# Mutations in a minibinder against an MbtH domain protein

Target, an MbtH domain protein from unclassified Alphaproteobacteria (possibly one domain of the full protein): MSQLVEFLCKGDHPIEATLREKTREAMKEAVARGHVPIKFTDTRGGTELVVPLDLSRSDLRAIENKNGSSEIRVVGDLTLDYVRVTCVARIDLATLQGEGHLEVR

Starting binder, 94 residues: NEEEEEYEELYKAAKYFDGNAPLKNVITVLRIALELFKESKSPRRKRQLMKLFFGYAIVFIKSFKKQGGKDEEALEEFLKVYRKFVEAMIEFLQ

Predicted starting complex, target first:
Amino acid sequence: MSQLVEFLCKGDHPIEATLREKTREAMKEAVARGHVPIKFTDTRGGTELVVPLDLSRSDLRAIENKNGSSEIRVVGDLTLDYVRVTCVARIDLATLQGEGHLEVR
Amino acid sequence: NEEEEEYEELYKAAKYFDGNAPLKNVITVLRIALELFKESKSPRRKRQLMKLFFGYAIVFIKSFKKQGGKDEEALEEFLKVYRKFVEAMIEFLQ
């Protein structure tokens, strides 16, 4: 199995949303389109993924809050290095940074 | 290409539908789509948002029915956002 995938499955890793603009509005657009781009920042060169948003497993309650920092939980299935994985990420809407990990499916 | 994008976006919304999505998540996405539709000045992007909105509306209806069809508050919220989107769409289409 990929050493990268094994690494990202162990514990939580720092992430950032790789939106074209670092704004709450750009995150709203990504959510509406159903794909959230993130980057694991603790790997060599970073690891960029586009997470397909699964509405059944995600928590979007904070996305419409207008009062400061709030967190959303993004969950989705994808493939990295030929390994089928689930990405689970928690993203702070004020900073567009957070923590995430992979789970092998 | 444009037809392929439209099909893929609607397919993705339907594909991630399992009927268990919290109704508030679906309503949230519908409200975001309405907001983006009203703010966009691009006719191409407005057409994309119309397809996204109605795709998620189908997800709401299916989820509402599968979850028992008893959440009257969610239904009222859905109908409000749906009516507003149709009004905005009619102004765009004239």

The site comprised two stretches of the target. One ran from Lys28 to His35, mostly helical and rich in charge. The other led from a loop at Leu55 into a helix spanning Leu60 to Glu64. The binder's second helix touched both, assisted by the preceding loop and helices 1 and 3.

Every structure and binding outcome here came from computation, not measurement. Each variant was built on the baseline, the best design so far, and compared with it.

## N25Y

For the N25Y variant, predicted binding deteriorated. Binder Asn25, in helix 2, had hydrogen-bonded to the backbone of target Leu55 and Ser58 and rested against Leu60. Tyrosine lay against target Asp59 and Arg61 instead, probably too long to reach the backbone as the small amide had.

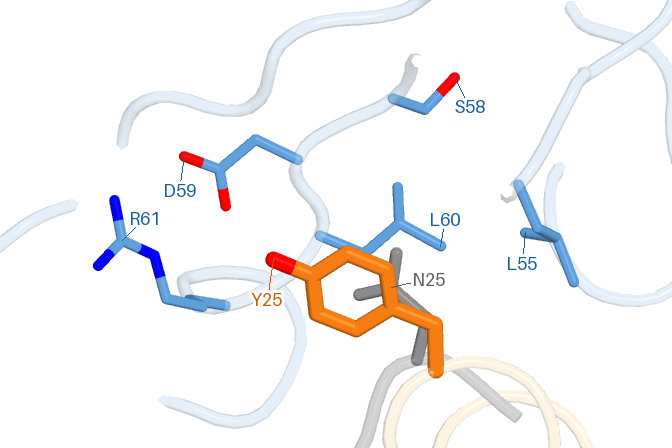
N25Y, with the old side chain gray, the new one orange, and target Leu55, Ser58, Asp59, Leu60 and Arg61 blue. The close-ups each come from a single predicted structure, whose polar contacts are dashed; some don't hold up in repeat predictions, and the text doesn't count them.

## T28I

Between T28I and the baseline, the predicted advantage went to the variant. Binder Thr28, in helix 2, had contacted only target Glu64, whereas isoleucine also reached Leu60 and Arg61. The larger nonpolar side chain likely covered the leucine and the hydrocarbon stems of its charged neighbors. T28I was carried forward.

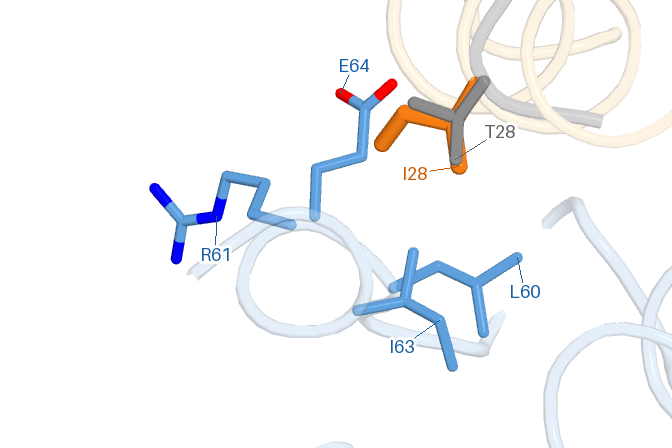
T28I beside target Leu60, Arg61, Ile63 and Glu64.

## L10A/F17N

The L10A/F17N pair was predicted to underperform the baseline. Neither original residue had held a steady target contact. The binder shifted, bringing its helix 1 Ala10 against target Arg33, while its loop residue Asn17 stayed unengaged. Binder Glu6 and Tyr7 gained polar contacts as Lys12 and Tyr16 lost theirs, a trade that did not clearly explain the decline.

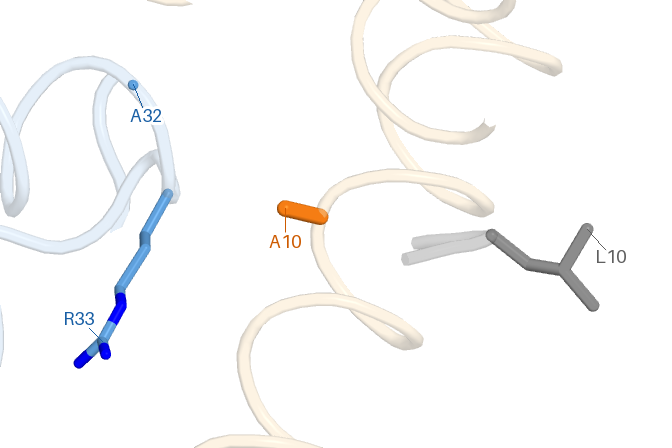
L10A near target Ala32 and Arg33, with the old binder laid onto the new pose.

## K12T/I28N

With K12T/I28N, modelled binding deteriorated sharply. In binder helix 1, Lys12 had leaned on target Arg33 and bonded to its backbone, but threonine only grazed it. Binder Asn28 bonded to the backbone of target Leu60 and touched Ile63, giving up isoleucine's broader packing. Lost nonpolar coverage was a plausible cause, although neither mutation was isolated.

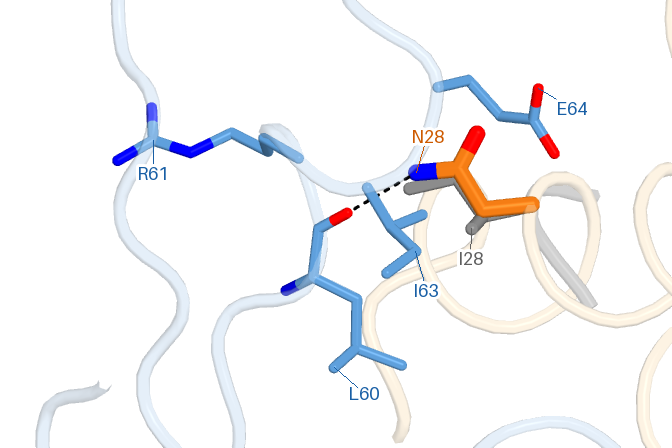
I28N among target Leu60, Arg61, Ile63 and Glu64.

## Y82F

Against Y82F, the baseline held the computed advantage. Binder position 82, in helix 4, made no lasting target contact with either side chain. Elsewhere, binder Pro22 and Val29 left target Leu55 while other hydrogen bonds formed. Any cost of removing the hydroxyl was presumably indirect.

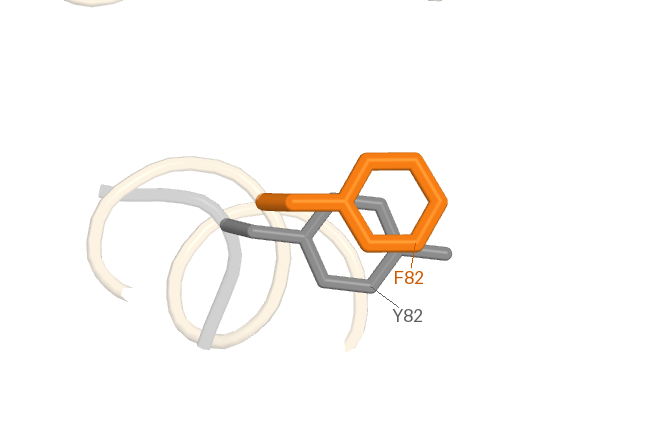
Y82F, with no target residue near enough to draw.

## K12L/I32E

K12L/I32E fell far below the baseline in predicted binding. Binder Leu12 lost lysine's hold on target Arg33. In helix 2, binder Ile32 had nestled among target Lys28, Val31 and Ile63; glutamate lost Val31 and brought negative charge near target Glu64. The salt bridge from binder Glu35 to target Lys28 also disappeared. This largely nonpolar patch probably tolerated an acid poorly, though K12L may have contributed.

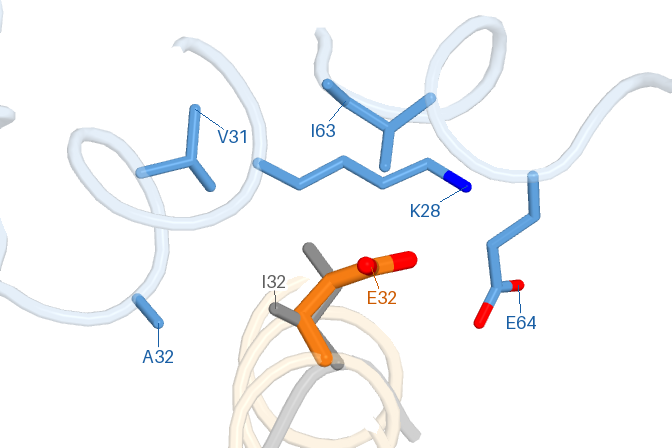
I32E with target Lys28, Val31, Ala32, Ile63 and Glu64.

## Y16Q/L36E

For Y16Q/L36E, binding was expected to weaken greatly. Binder Tyr16, in helix 1, had touched target Leu55 and bonded to its backbone, and glutamine did neither. In helix 2, binder Glu36 kept leucine's contact with target Glu29 but placed like charges together. Repulsion, the missing ring or both could have been responsible.

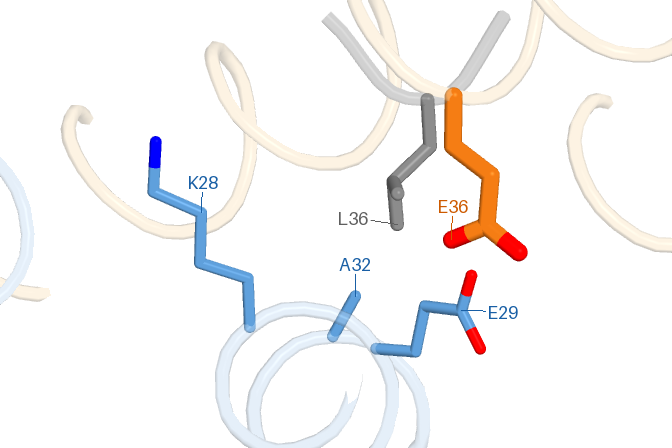
L36E facing target Lys28, Glu29 and Ala32.

## R45K/Y56R

Comparing R45K/Y56R with the baseline, the prediction favored the baseline. Both mutations lay in binder helix 3. Lys45 lost arginine's salt bridge to target Glu29 yet remained near the positive target Arg33. Binder Arg56 bonded to the backbone of target Ala32 but abandoned tyrosine's contact with Leu55. The new bond apparently did not cover the losses.

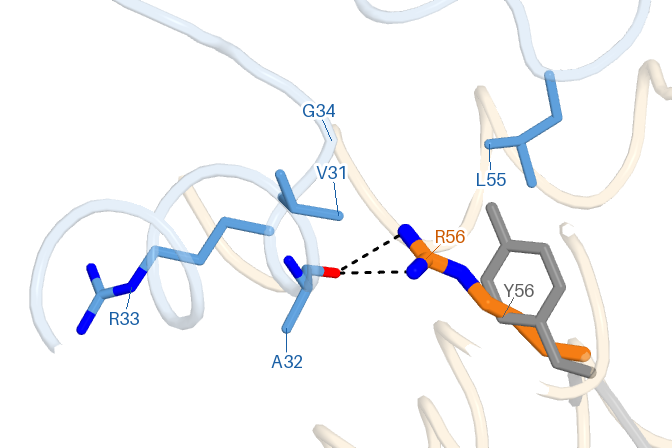
Y56R with target Val31, Ala32, Arg33, Gly34 and Leu55.

## N20F/E35N

N20F/E35N underperformed the baseline in the model. Binder loop position 20 only brushed target Ser56, before and after. In helix 2, replacing binder Glu35 with neutral asparagine removed the salt bridge to target Lys28. That was a likely cost, although the paired mutation and a shift in pose clouded the attribution.

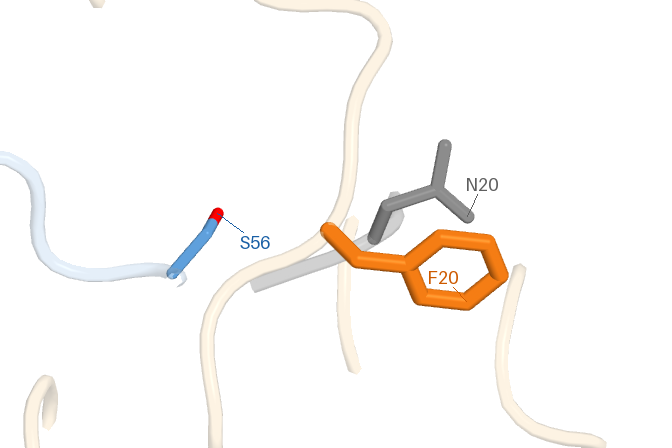
N20F next to target Ser56.

## L10A

For L10A alone, predicted binding declined. Binder Ala10 again met target Arg33, which leucine had not steadily touched, while binder Lys12 released Arg33 and Tyr16 lost its bond to target Leu55. The mutation was thus unfavorable even without F17N, possibly because leucine helped support helix 1.

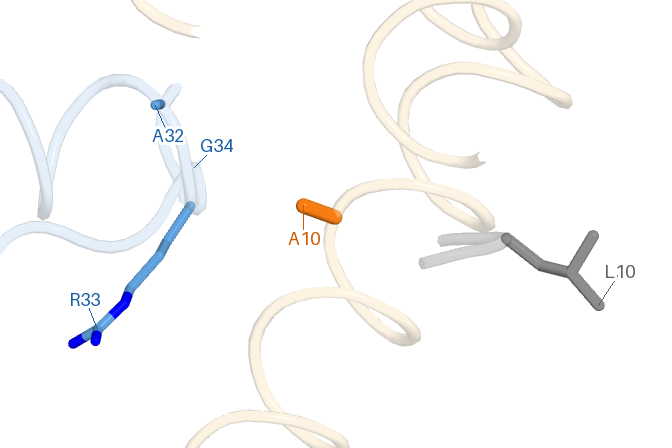
L10A near target Ala32, Arg33 and Gly34, with the old binder superimposed on the new pose.

## Y56W

Between Y56W and the baseline, the computed advantage stayed with the baseline. Binder Trp56 retained tyrosine's contact with target Leu55 and added a bond to the Ala32 backbone. However, binder Asn25 stopped packing against target Leu60, and binder Val29 left target Leu55. The larger ring may have disturbed the surrounding fit.

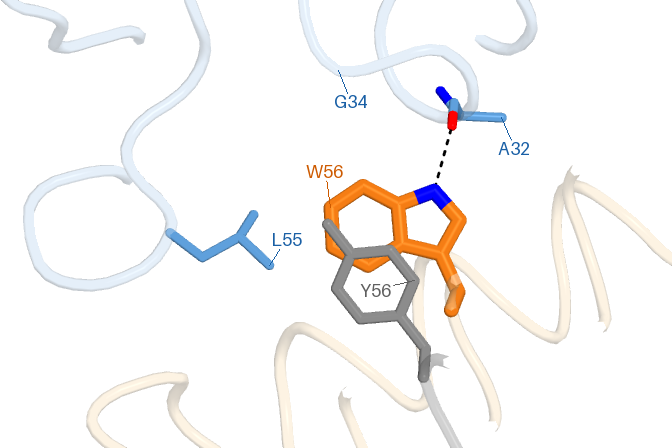
Y56W beside target Ala32, Gly34 and Leu55.

## K12R/I28E

K12R/I28E stood far behind the baseline in predicted binding. The model could not place this variant reliably, so its contacts were unknown. Binder Lys12 had engaged target Arg33, and binder Ile28 had covered target Leu60, Arg61 and Glu64. An acid so near Glu64 seemed the likelier problem, but this was chemical inference alone.

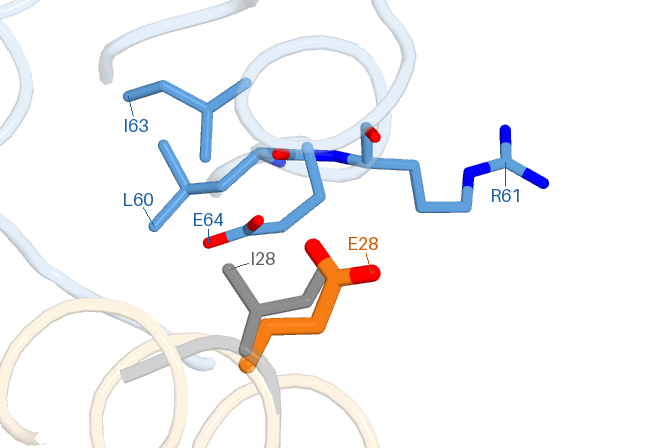
I28E with target Leu60, Arg61, Ile63 and Glu64.

## N20T/E35L

For N20T/E35L, modelled binding weakened. Binder Thr20 turned a glancing contact with target Ser56 into a hydrogen bond, while binder Leu35 lost the salt bridge to target Lys28. As with N20F/E35N, a decline accompanied removal of the acid, suggesting that the charge pair mattered.

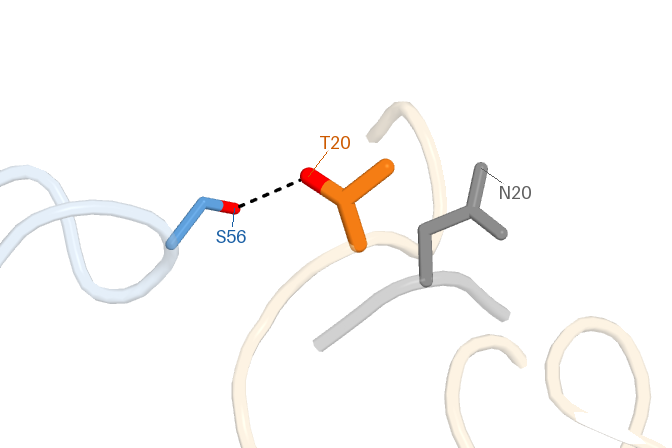
N20T beside target Ser56.

## P22N/A33I

Set against the baseline, P22N/A33I had the predicted advantage. Binder loop residue Pro22 had rested on target Leu55 and Ser56, whereas Asn22 formed a backbone-to-backbone hydrogen bond with Leu55. Unlike proline, asparagine has a backbone NH and a less restricted conformation, either of which could have enabled this. In helix 2, binder Ile33 lightly touched target Ala32, where alanine had made no steady contact.

The pose also shifted: binder Tyr7 bonded to target Glu29 and joined binder Leu10 against target Arg33, while binder Lys12 and Tyr16 lost their bonds to the target backbone. Neither mutation could be credited separately, and both were carried forward.

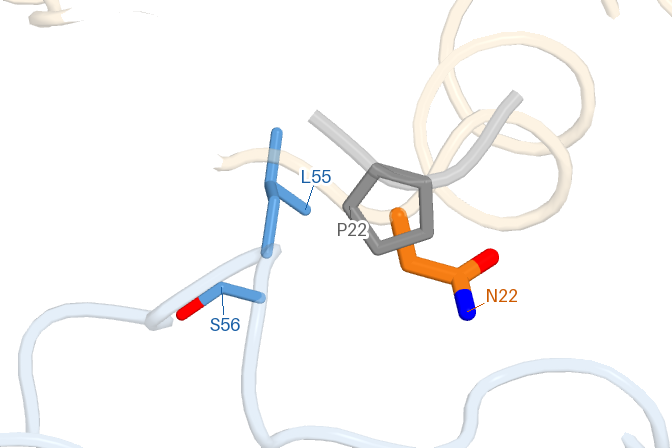
P22N alongside target Leu55 and Ser56.

## L36S

L36S roughly matched the baseline in computed binding and was not kept. Binder Ser36 lost leucine's contact with target Glu29, and the binder's helix 1 contacts moved from Tyr7 and Leu10 back to Lys12 and Tyr16. Leucine's packing therefore looked dispensable, hinting that the Y16Q/L36E decline had come from the added charge or the lost tyrosine.

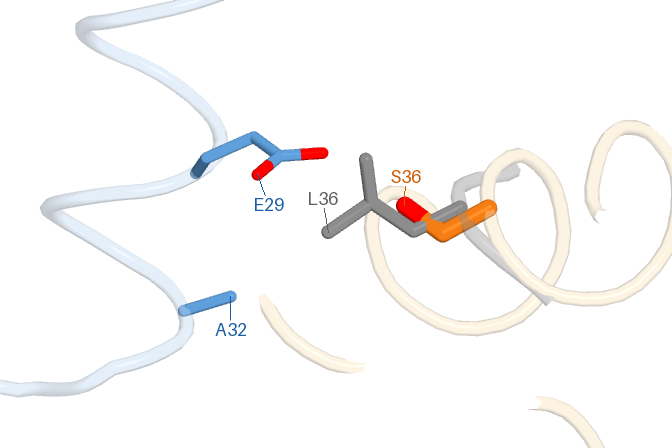
L36S near target Glu29 and Ala32.

## I28A

For I28A, predicted binding deteriorated. Binder Ile28 had fitted against target Leu60, Arg61 and Glu64, but alanine merely skimmed Leu60, Ile63 and Glu64. This single mutation supported the inference that the position needed bulk as well as nonpolar character.

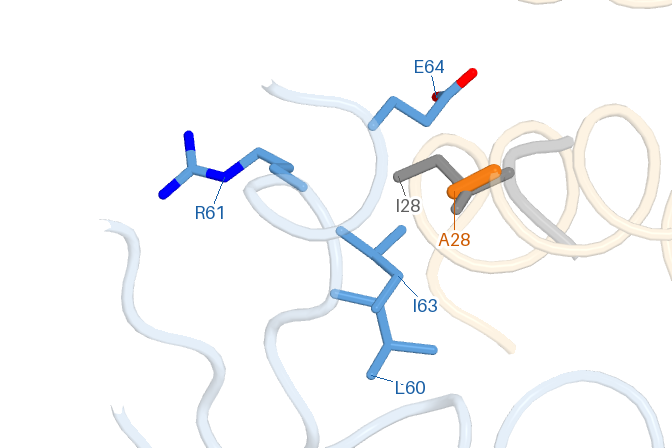
I28A opposite target Leu60, Arg61, Ile63 and Glu64.

## N22Y

Between N22Y and the baseline, the modelled advantage lay with the baseline. Binder Tyr22 leaned on target Ser56 and bonded to its backbone, replacing asparagine's main-chain bond to Leu55. Binder Ala21 also left target Leu55. Simply lacking proline was apparently not enough, and the bulky ring may have displaced the loop.

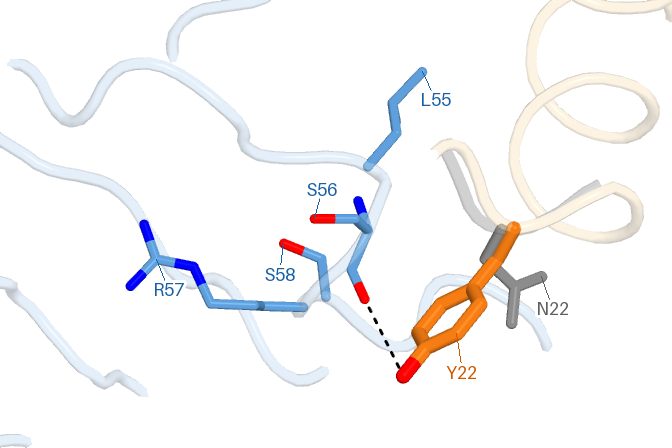
N22Y with target Leu55, Ser56, Arg57 and Ser58.

## The resulting design: P22N/T28I/A33I

The best design combined T28I with P22N/A33I. Its predicted binding was far better than the starting binder's, and its interface was modelled with confidence.

Final binder: NEEEEEYEELYKAAKYFDGNANLKNVIIVLRIILELFKESKSPRRKRQLMKLFFGYAIVFIKSFKKQGGKDEEALEEFLKVYRKFVEAMIEFLQ

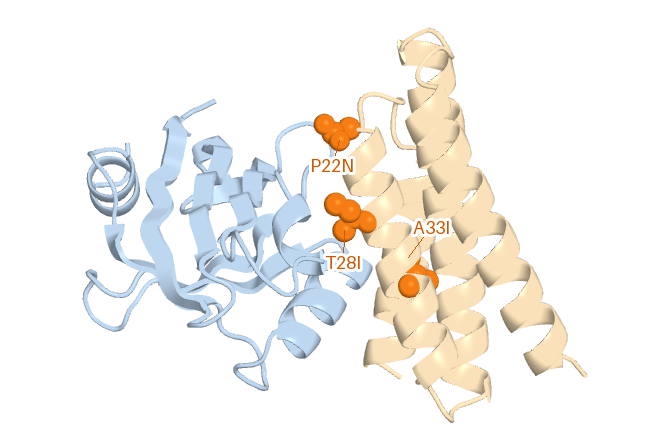
The whole final complex, with the target pale blue, the binder pale orange and the side chains changed by P22N/T28I/A33I as orange spheres.

## What the predictions favored for this target

The predictions favored a nonpolar center on binder helix 2, with Ile28 against target Leu60, Arg61 and Glu64, and binder Ile32 against target Lys28, Val31 and Ile63. Evidence was clearest at position 28, where isoleucine beat both threonine and alanine. Beside this center, compact binder Asn22 and Asn25 bonded to the target backbone around Leu55, and binder Tyr56 covered that leucine. Asn22 had arrived with Ile33, so the two were best kept together.

Complementary charges lined the edge: binder Glu6, Arg31, Glu35 and Arg45 paired with target Arg33, Glu64, Lys28 and Glu29, respectively, although none was tested alone. Binder Tyr7 and Leu10 also met target Arg33, while binder position 36 tolerated serine.

On the binder, the predictions disfavored tyrosine at 22 or 25, tryptophan at 56, alanine at 10 and phenylalanine at 82. Paired mutations further argued against acids at 28, 32 or 36, asparagine at 28, and loss of the salt bridges at 35 or 45. A new hydrogen bond seldom made up for lost packing or charge pairing.